Nanobody variants against a hemerythrin-like protein from Chloroflexota

The target was a hemerythrin-like domain-containing protein from Chloroflexota, possibly one domain of a longer chain. The site was a mostly helical surface bearing hydrophobic, polar and charged side chains, and the binder was a 122-residue nanobody. All structures and binding changes were computed from modelled interfaces, and none was measured.

Target sequence: MPGDLFNFEMEFRLGIREIDEEHACLVNMINTVHNLISSGSKEEARRYFKETLANYVDEHFTHEEAYMERIGFPQVEEHRLIHARFKQTMQEILPKIDSLDESAFRAALTDTYTWIIQHIGKTDRRYVSYQRP

Starting nanobody sequence: QVQLQESGGGLVQPGGSLRLSCAASGFTFDSALMSWVRQAPGEGREWVSSITGLLGFTYYADSVKGRFTIARDNVKNTLYLLMDSLKSDDTAVYYCAKNANYDVELGRIAYWGQGTQVTVSS

A model of the two together, with the target as the first chain:
Amino acid sequence: MPGDLFNFEMEFRLGIREIDEEHACLVNMINTVHNLISSGSKEEARRYFKETLANYVDEHFTHEEAYMERIGFPQVEEHRLIHARFKQTMQEILPKIDSLDESAFRAALTDTYTWIIQHIGKTDRRYVSYQRP
Amino acid sequence: QVQLQESGGGLVQPGGSLRLSCAASGFTFDSALMSWVRQAPGEGREWVSSITGLLGFTYYADSVKGRFTIARDNVKNTLYLLMDSLKSDDTAVYYCAKNANYDVELGRIAYWGQGTQVTVSS
Repeated sequence: MPGDLFNFEMEFRLGIREIDEEHACLVNMINTVHNLISSGSKEEARRYFKETLANYVDEHFTHEEAYMERIGFPQVEEHRLIHARFKQTMQEILPKIDSLDESAFRAALTDTYTWIIQHIGKTDRRYVSYQRP
Repeated sequence: QVQLQESGGGLVQPGGSLRLSCAASGFTFDSALMSWVRQAPGEGREWVSSITGLLGFTYYADSVKGRFTIARDNVKNTLYLLMDSLKSDDTAVYYCAKNANYDVELGRIAYWGQGTQVTVSS
């Protein structure tokens, strides 16, 4: 969308359609939270973060782990641990989301984006080369 | 003005440990992406580790993963690097750095400290 804060760049596509669609969707959800904040919809932004974005990340991790198992990726357990650490961090912050001031909430959103992009660009790319046609 | 003051460097034997500190002022520390960068004699600067602001996600270079721990104290506006199992290859000047943006992989460093010397020798 024009005016989005975060863009899913072509260089972060892995070449696996379902996974790429989910990654693009994650970035779009982060932009939705940002746009809700910018439009003054503060309670809705926090609700969307807690209920929609956070749940989709869990679903995405489940789908990604299943994909890695399906192709026989040998480091799937290492990848699960990386996902579990992120989930633990989210579980610790989610109860506090409503009490964060706006600056802190924006920082949490940006931290989430940063993690996702680094994860896609480095960690997820490991299983792409294993995929072989 | 942004100020970053490192401390805690020194001489240590291989296998030893050090804890580096960086006192930060002049910016909103809690929301800043912070990094450690090192420079060995005669070499370019090498990124070591980064930590995000509020959620505290951490990132490490492969060369230090499992041995170094980055941490932050947002009450004291202080960044730390706990270094264990030090090797001679870790000898370098270590810099505290504030990133310009939140892109760890493509991020630019906006501000640098003066550095603290770490020397690992037998």

Residues were numbered sequentially along each chain, without an antibody numbering scheme. Each round changed the best nanobody so far, called the parent sequence, and was compared with it.

Round 1 combined D30S in CDR1 with L106G in CDR3, where neither original residue had a stable contact with the target. The variant was predicted to bind more tightly and became the parent sequence. S30 grazed target A107, G106 made no lasting contact, and binder L55 gained packing against target T89. These small differences did not show which change was responsible.

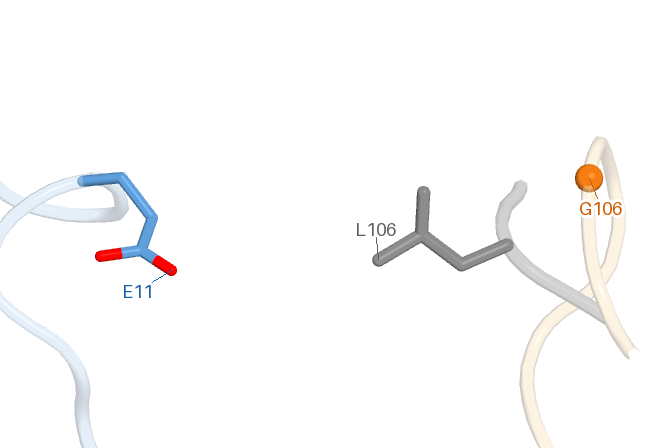
L106G is shown with target E11, with the old side chain in gray, the new in orange and the target in blue. The close-ups each come from a single predicted structure, whose polar contacts are dashed; the text goes by what most predictions agree on, which may be fewer bonds.

Round 2 made L54I in CDR2 and R108D in CDR3. L54 had rested on target A108 and hydrogen-bonded through its backbone to target D111, while R108 had no regular partner. The predicted effect was negative, and the parent sequence was kept. I54 preserved those contacts and added target A104, and CDR3 gained contacts too, but binder G53 lost its backbone bond to D111 and binder L55 left target T89. Isoleucine branches close to the backbone and may have shifted CDR2.

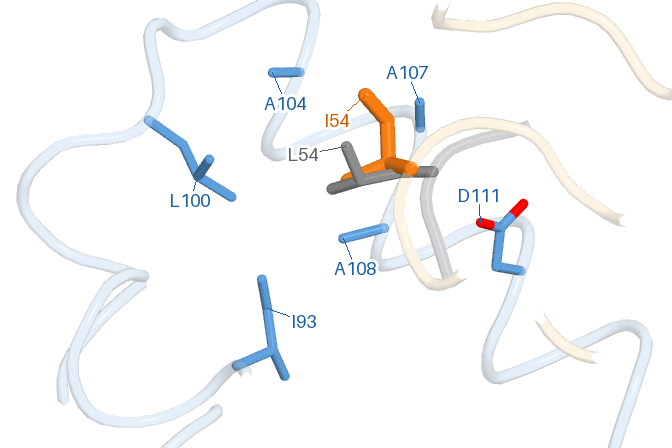
L54I is shown with target A104, A107, A108 and D111.

Round 3 paired L55V in CDR2 with Y102F in CDR3. L55 had packed against target T89, I93, A108 and D111, with a backbone bond to D111, and Y102 had lain against target F6, T110 and Y113. The variant was far inferior by the score and was dropped. It could not be placed reliably on the target. Valine may have been too short to span the leucine's patch, although loss of the tyrosine hydroxyl could also have mattered.

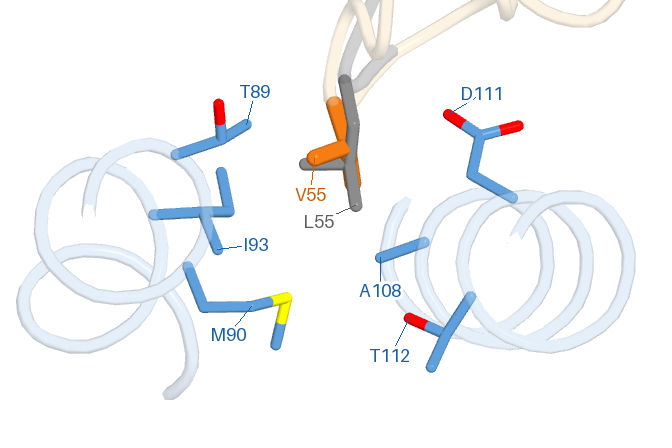
L55V is shown with target T89, I93, A108 and D111.

Round 4 introduced F57V in CDR2 and E105R in CDR3. The F57 ring had sat against target F86, T89, D111 and W115, and E105 had formed a salt bridge with target K122. Predicted binding was much weaker, so neither change was kept. No dependable pose emerged. Valine probably covered little of the aromatic patch, and arginine would have brought a positive charge toward the lysine.

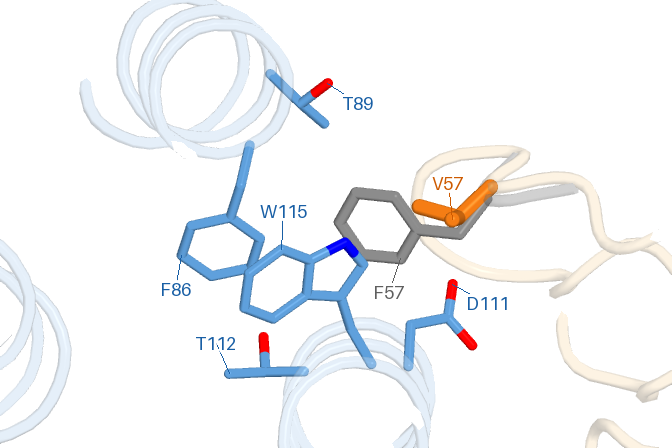
F57V is overlaid on the parent pose with target F86, T89 and W115.

In round 5, F57Y and E105D altered the same ring beside target F86 and W115 and the same partner of target K122. The predicted effect was strongly negative, and the parent sequence stood. The binding geometry was uncertain. The added hydroxyl may have been hard to bury, or the shorter aspartate may have reached the lysine poorly.

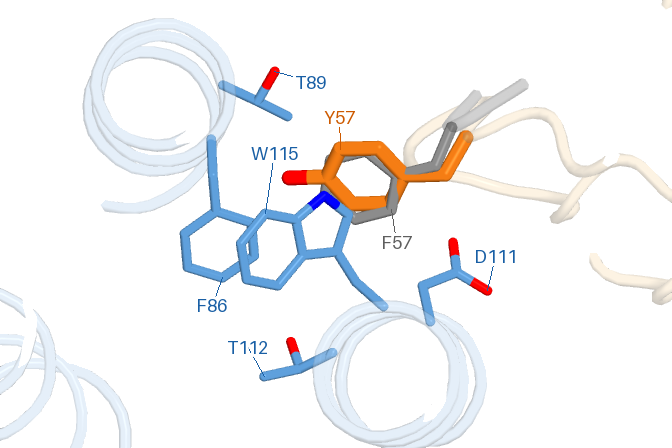
F57Y is shown with target F86, T89, D111 and W115.

Round 6 tested F57R and Y102D, replacing the rings that had met target F86 and W115 at one part of the site and target F6, T110 and Y113 at another. This variant scored far below the parent sequence and was discarded. Its contacts could not be assigned, but charged groups were plausibly poor substitutes on these largely aromatic surfaces.

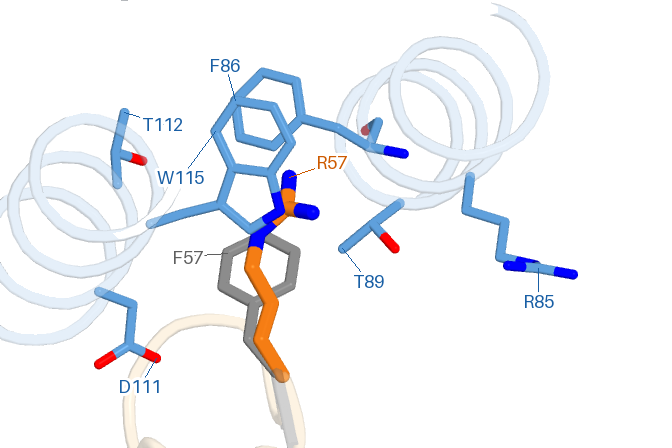
F57R is overlaid on the parent pose with target R85, F86 and W115.

Round 7 made S30D and L55I. S30 had brushed target A107, and L55 had covered target T89, I93, A108 and D111. Predicted binding was essentially unchanged, and the parent sequence was retained. D30 still brushed A107, I55 kept the backbone bond to D111 and all the packing except T89, and binder L54 reached target L100. A hydrophobic side chain of leucine's size therefore appeared acceptable at position 55.

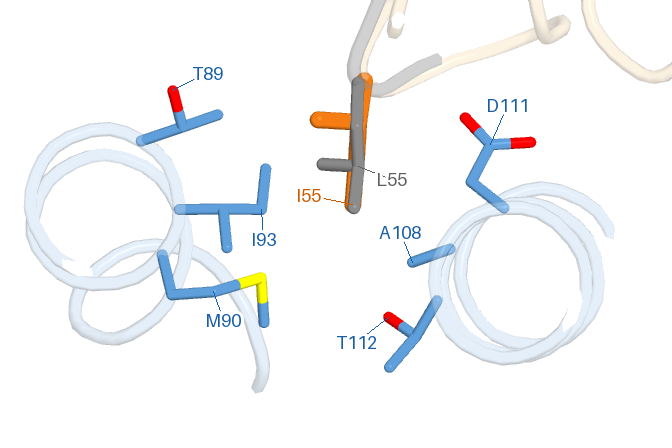
L55I is shown with target T89, I93, A108 and D111.

Round 8 brought in S30H, at the light contact with target A107, and F57H, at the patch around target F86 and W115. The variant was predicted to bind much more weakly and was set aside. No trustworthy complex was obtained. Histidine is aromatic, but it may have been too small and polar to replace phenylalanine.

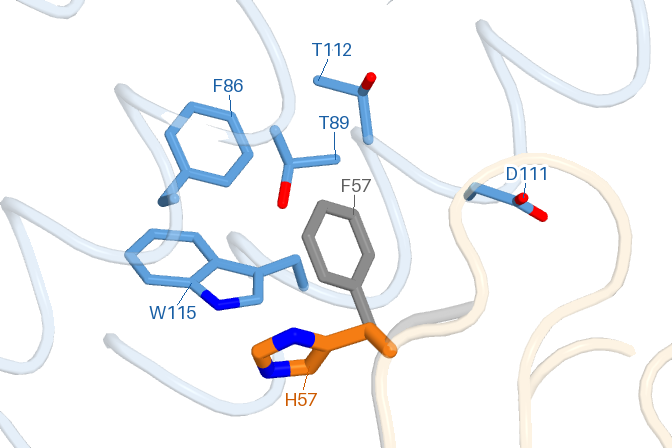
F57H is overlaid on the parent pose with target F86, T89 and W115.

Round 9 changed CDR2 with T52K and L55S. T52 had hydrogen-bonded to target D111 and packed against it and T114, while L55 had occupied the patch around target I93 and A108. The predicted effect was large and negative, and both were rejected. The pose was unresolved. Lysine may have been too long despite its complementary charge, and serine would have offered little hydrophobic surface.

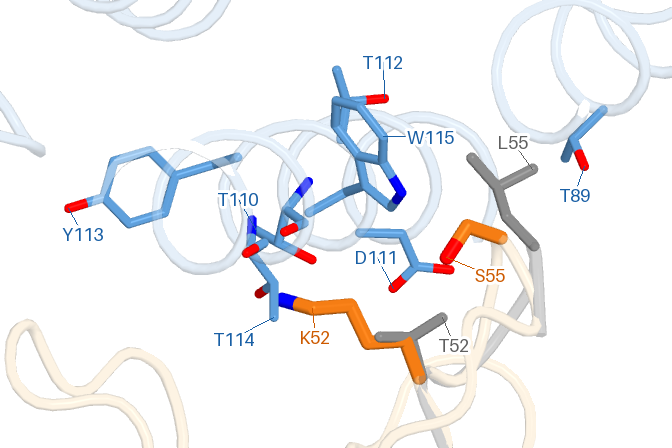
L55S and T52K are overlaid on the parent pose with target T89, D111 and T114.

Round 10 combined G56A in CDR2 with I109Y in CDR3. G56 had only skimmed target D111, and I109 had no persistent contact. The variant was superior by the score, and both changes were carried forward. A56 likewise skimmed D111 and Y109 found no steady partner, although binder E105 now packed against target K122. The contacts offered little explanation for the gain.

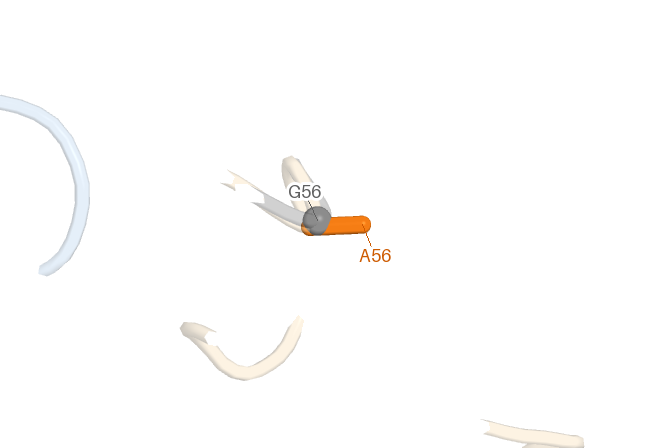
G56A is shown with no target residue near enough to draw.

Round 11 made G53T and L54F in CDR2. Both old residues had bonded to target D111 through the backbone, and L54 had rested on target A107 and A108. The variant was predicted to bind more weakly and was not kept. F54 reached target I93, L100, A104 and A107, and T53 added a side-chain bond to D111, but binder T52 lost its own. The larger residues may have disturbed the bonding around this aspartate.

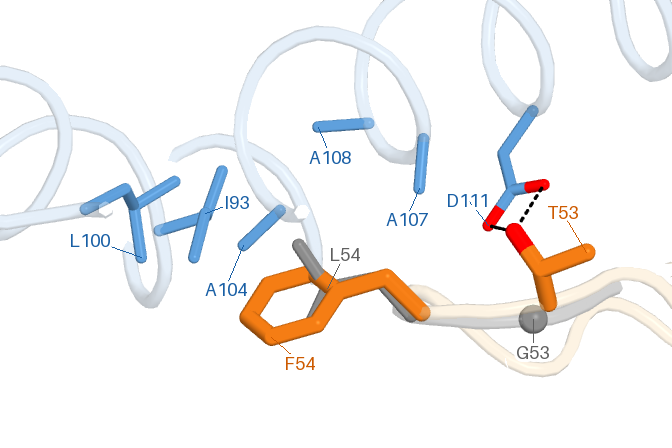
L54F and G53T are shown with target I93, L100, A104, A107 and D111.

Round 12 changed CDR1 with S31T and L33I. S31 had packed against target A107, whereas L33 had no consistent contact. The result was far inferior by the score, leaving the parent sequence in place. T31 kept A107, I33 met target T114, and gains elsewhere included a salt bridge from binder D103 to target K122. However, binder Y102 lost its backbone bond to T114, suggesting that the new side chains displaced CDR3.

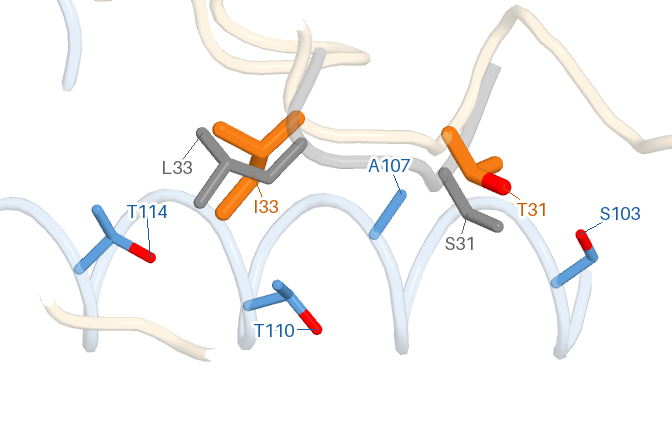
S31T and L33I are shown with target S103, A107, T110 and T114.

Round 13 tested E105R and G106L in CDR3. E105 had both packed and paired its charge with target K122, while G106 had no stable partner. Much weaker binding was predicted, and the variant was dropped. R105 merely grazed target I117 and Q118. Contacts shifted elsewhere, with binder Y102 gaining a bond to target D111 and binder G53 losing one. The missing salt bridge probably contributed, although the restored leucine could have shared the blame.

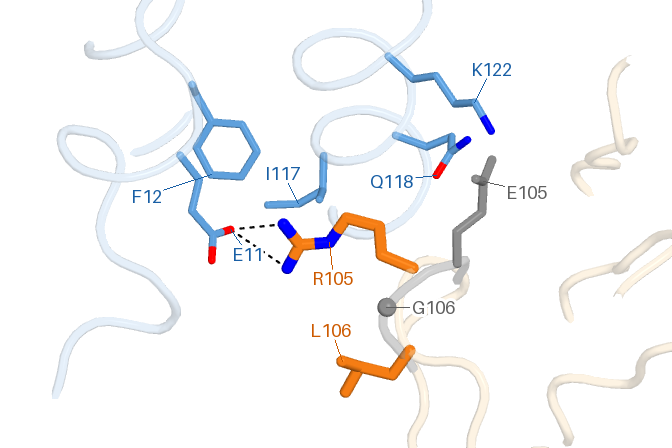
E105R and G106L are shown with target E11, I117, Q118 and K122.

Round 14 introduced G53A and the reversion A56G. G53 had made a backbone bond to target D111, which A56 had touched lightly. The predicted effect was positive, and this variant became the parent sequence. Both contacts persisted, and binder S31 gained a hydrogen bond to target S103. Alanine at 53 may have steadied the loop without crowding it, but its effect was not separated from the reversion.

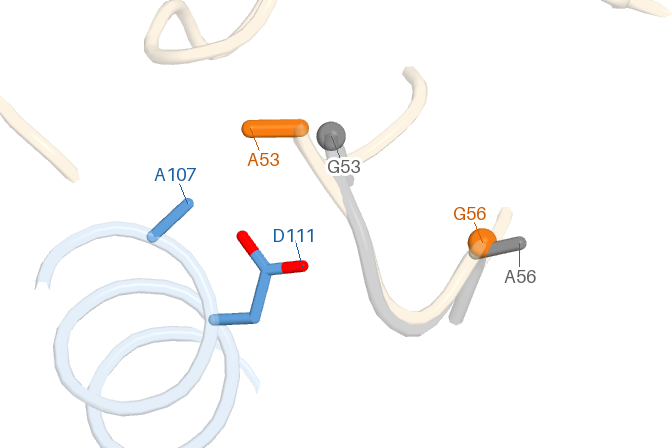
G53A and A56G are shown with target A107 and D111.

Round 15 paired T28V in CDR1 with Y59F in CDR2. T28 had made marginal contact with target S103, and Y59 had lain against target T114 and Q118. The variant was comparable by the score and was not adopted. V28 had no lasting contact, while F59 kept both partners and added target W115. The hydroxyl at 59 thus seemed dispensable.

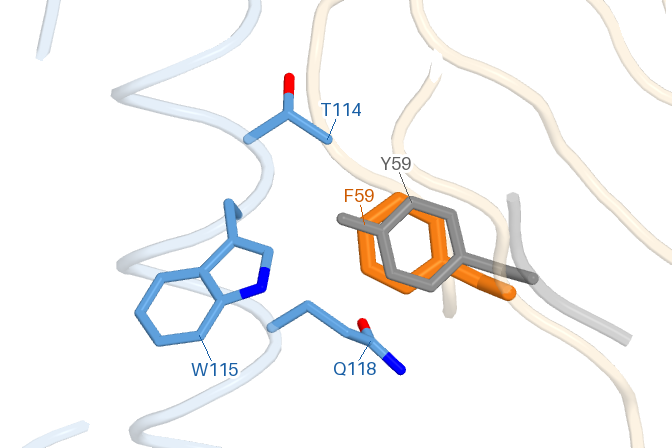
Y59F is shown with target T114, W115 and Q118.

Round 16 made S30N and F57D, where the serine had grazed target A107 and the ring had met target F86, T89, D111 and W115. The predicted effect was strongly negative, and neither change was retained. N30 brushed target S103 and A107, D57 lost steady contact, and binder L54 and L55 each lost some packing. A carboxylate probably suited neither the aromatic surface nor the nearby charge of D111.

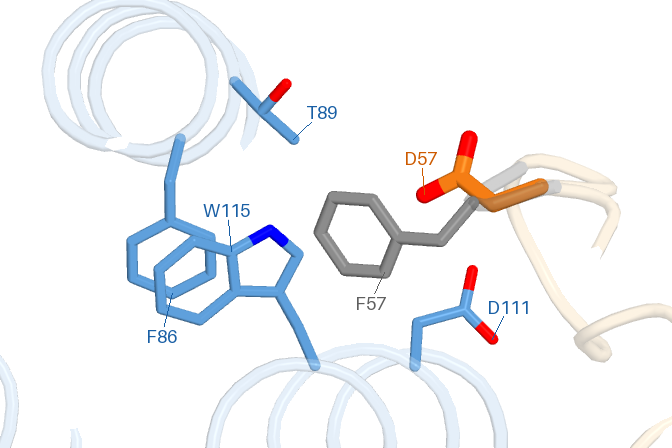
F57D is shown with target F86, T89, D111 and W115.

Round 17 combined F57R, at the ring against target F86 and W115, with Y59N, at the ring against target T114 and Q118. The variant was predicted to bind far more weakly and was discarded. No reliable pose was found, possibly because CDR2 had lost both of these broad packing surfaces.

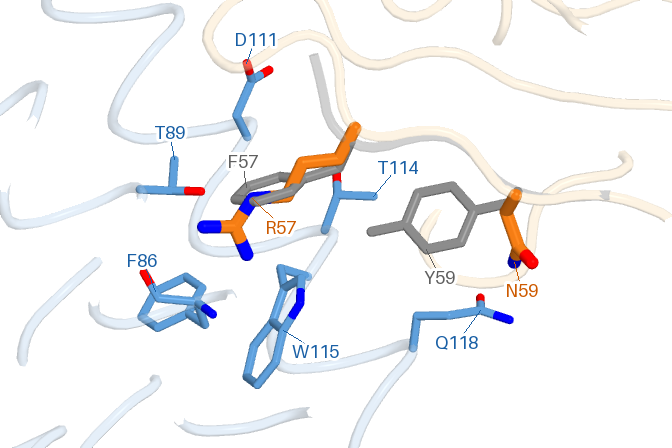
F57R and Y59N are overlaid on the parent pose with target F86, T114, W115 and Q118.

The best design came from round 14 and differed from the start by D30S, G53A, L106G and I109Y. It was predicted to bind far more tightly than the starting nanobody, and its interface was modelled with confidence.

Final nanobody sequence: QVQLQESGGGLVQPGGSLRLSCAASGFTFSSALMSWVRQAPGEGREWVSSITALLGFTYYADSVKGRFTIARDNVKNTLYLLMDSLKSDDTAVYYCAKNANYDVEGGRYAYWGQGTQVTVSS

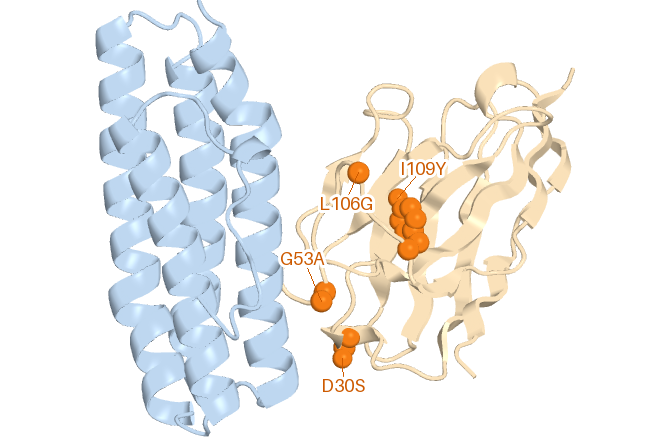
The final complex is shown with the target in pale blue, the binder in pale orange and the side chains that differ from the start as orange spheres.

Overall, the predictions favored a CDR2 that gripped target D111 through the side chain of binder T52 and the backbone of positions 53 to 55, with a small alanine at 53. They favored leucine at 54 against target A104, A107 and A108, leucine or isoleucine at 55 against target I93 and A108, and phenylalanine at 57 against target F86 and W115. Tyrosine or phenylalanine served at 59. In CDR3, the preferred design placed Y102 against target F6, T110 and Y113, V104 against target Q118, and E105 opposite target K122, with glycine at 106. In CDR1, S31 bonded to target S103.

Because changes came in pairs, these individual preferences remained inferences. The predictions argued against every tested replacement of binder F57, shorter side chains at 55, added bulk at 52 to 54 beyond alanine at 53, a positive charge at 105, and the pairs L54I with R108D and S31T with L33I. Variants that gained contacts while losing established hydrogen bonds to target D111 or T114 were predicted to bind more weakly.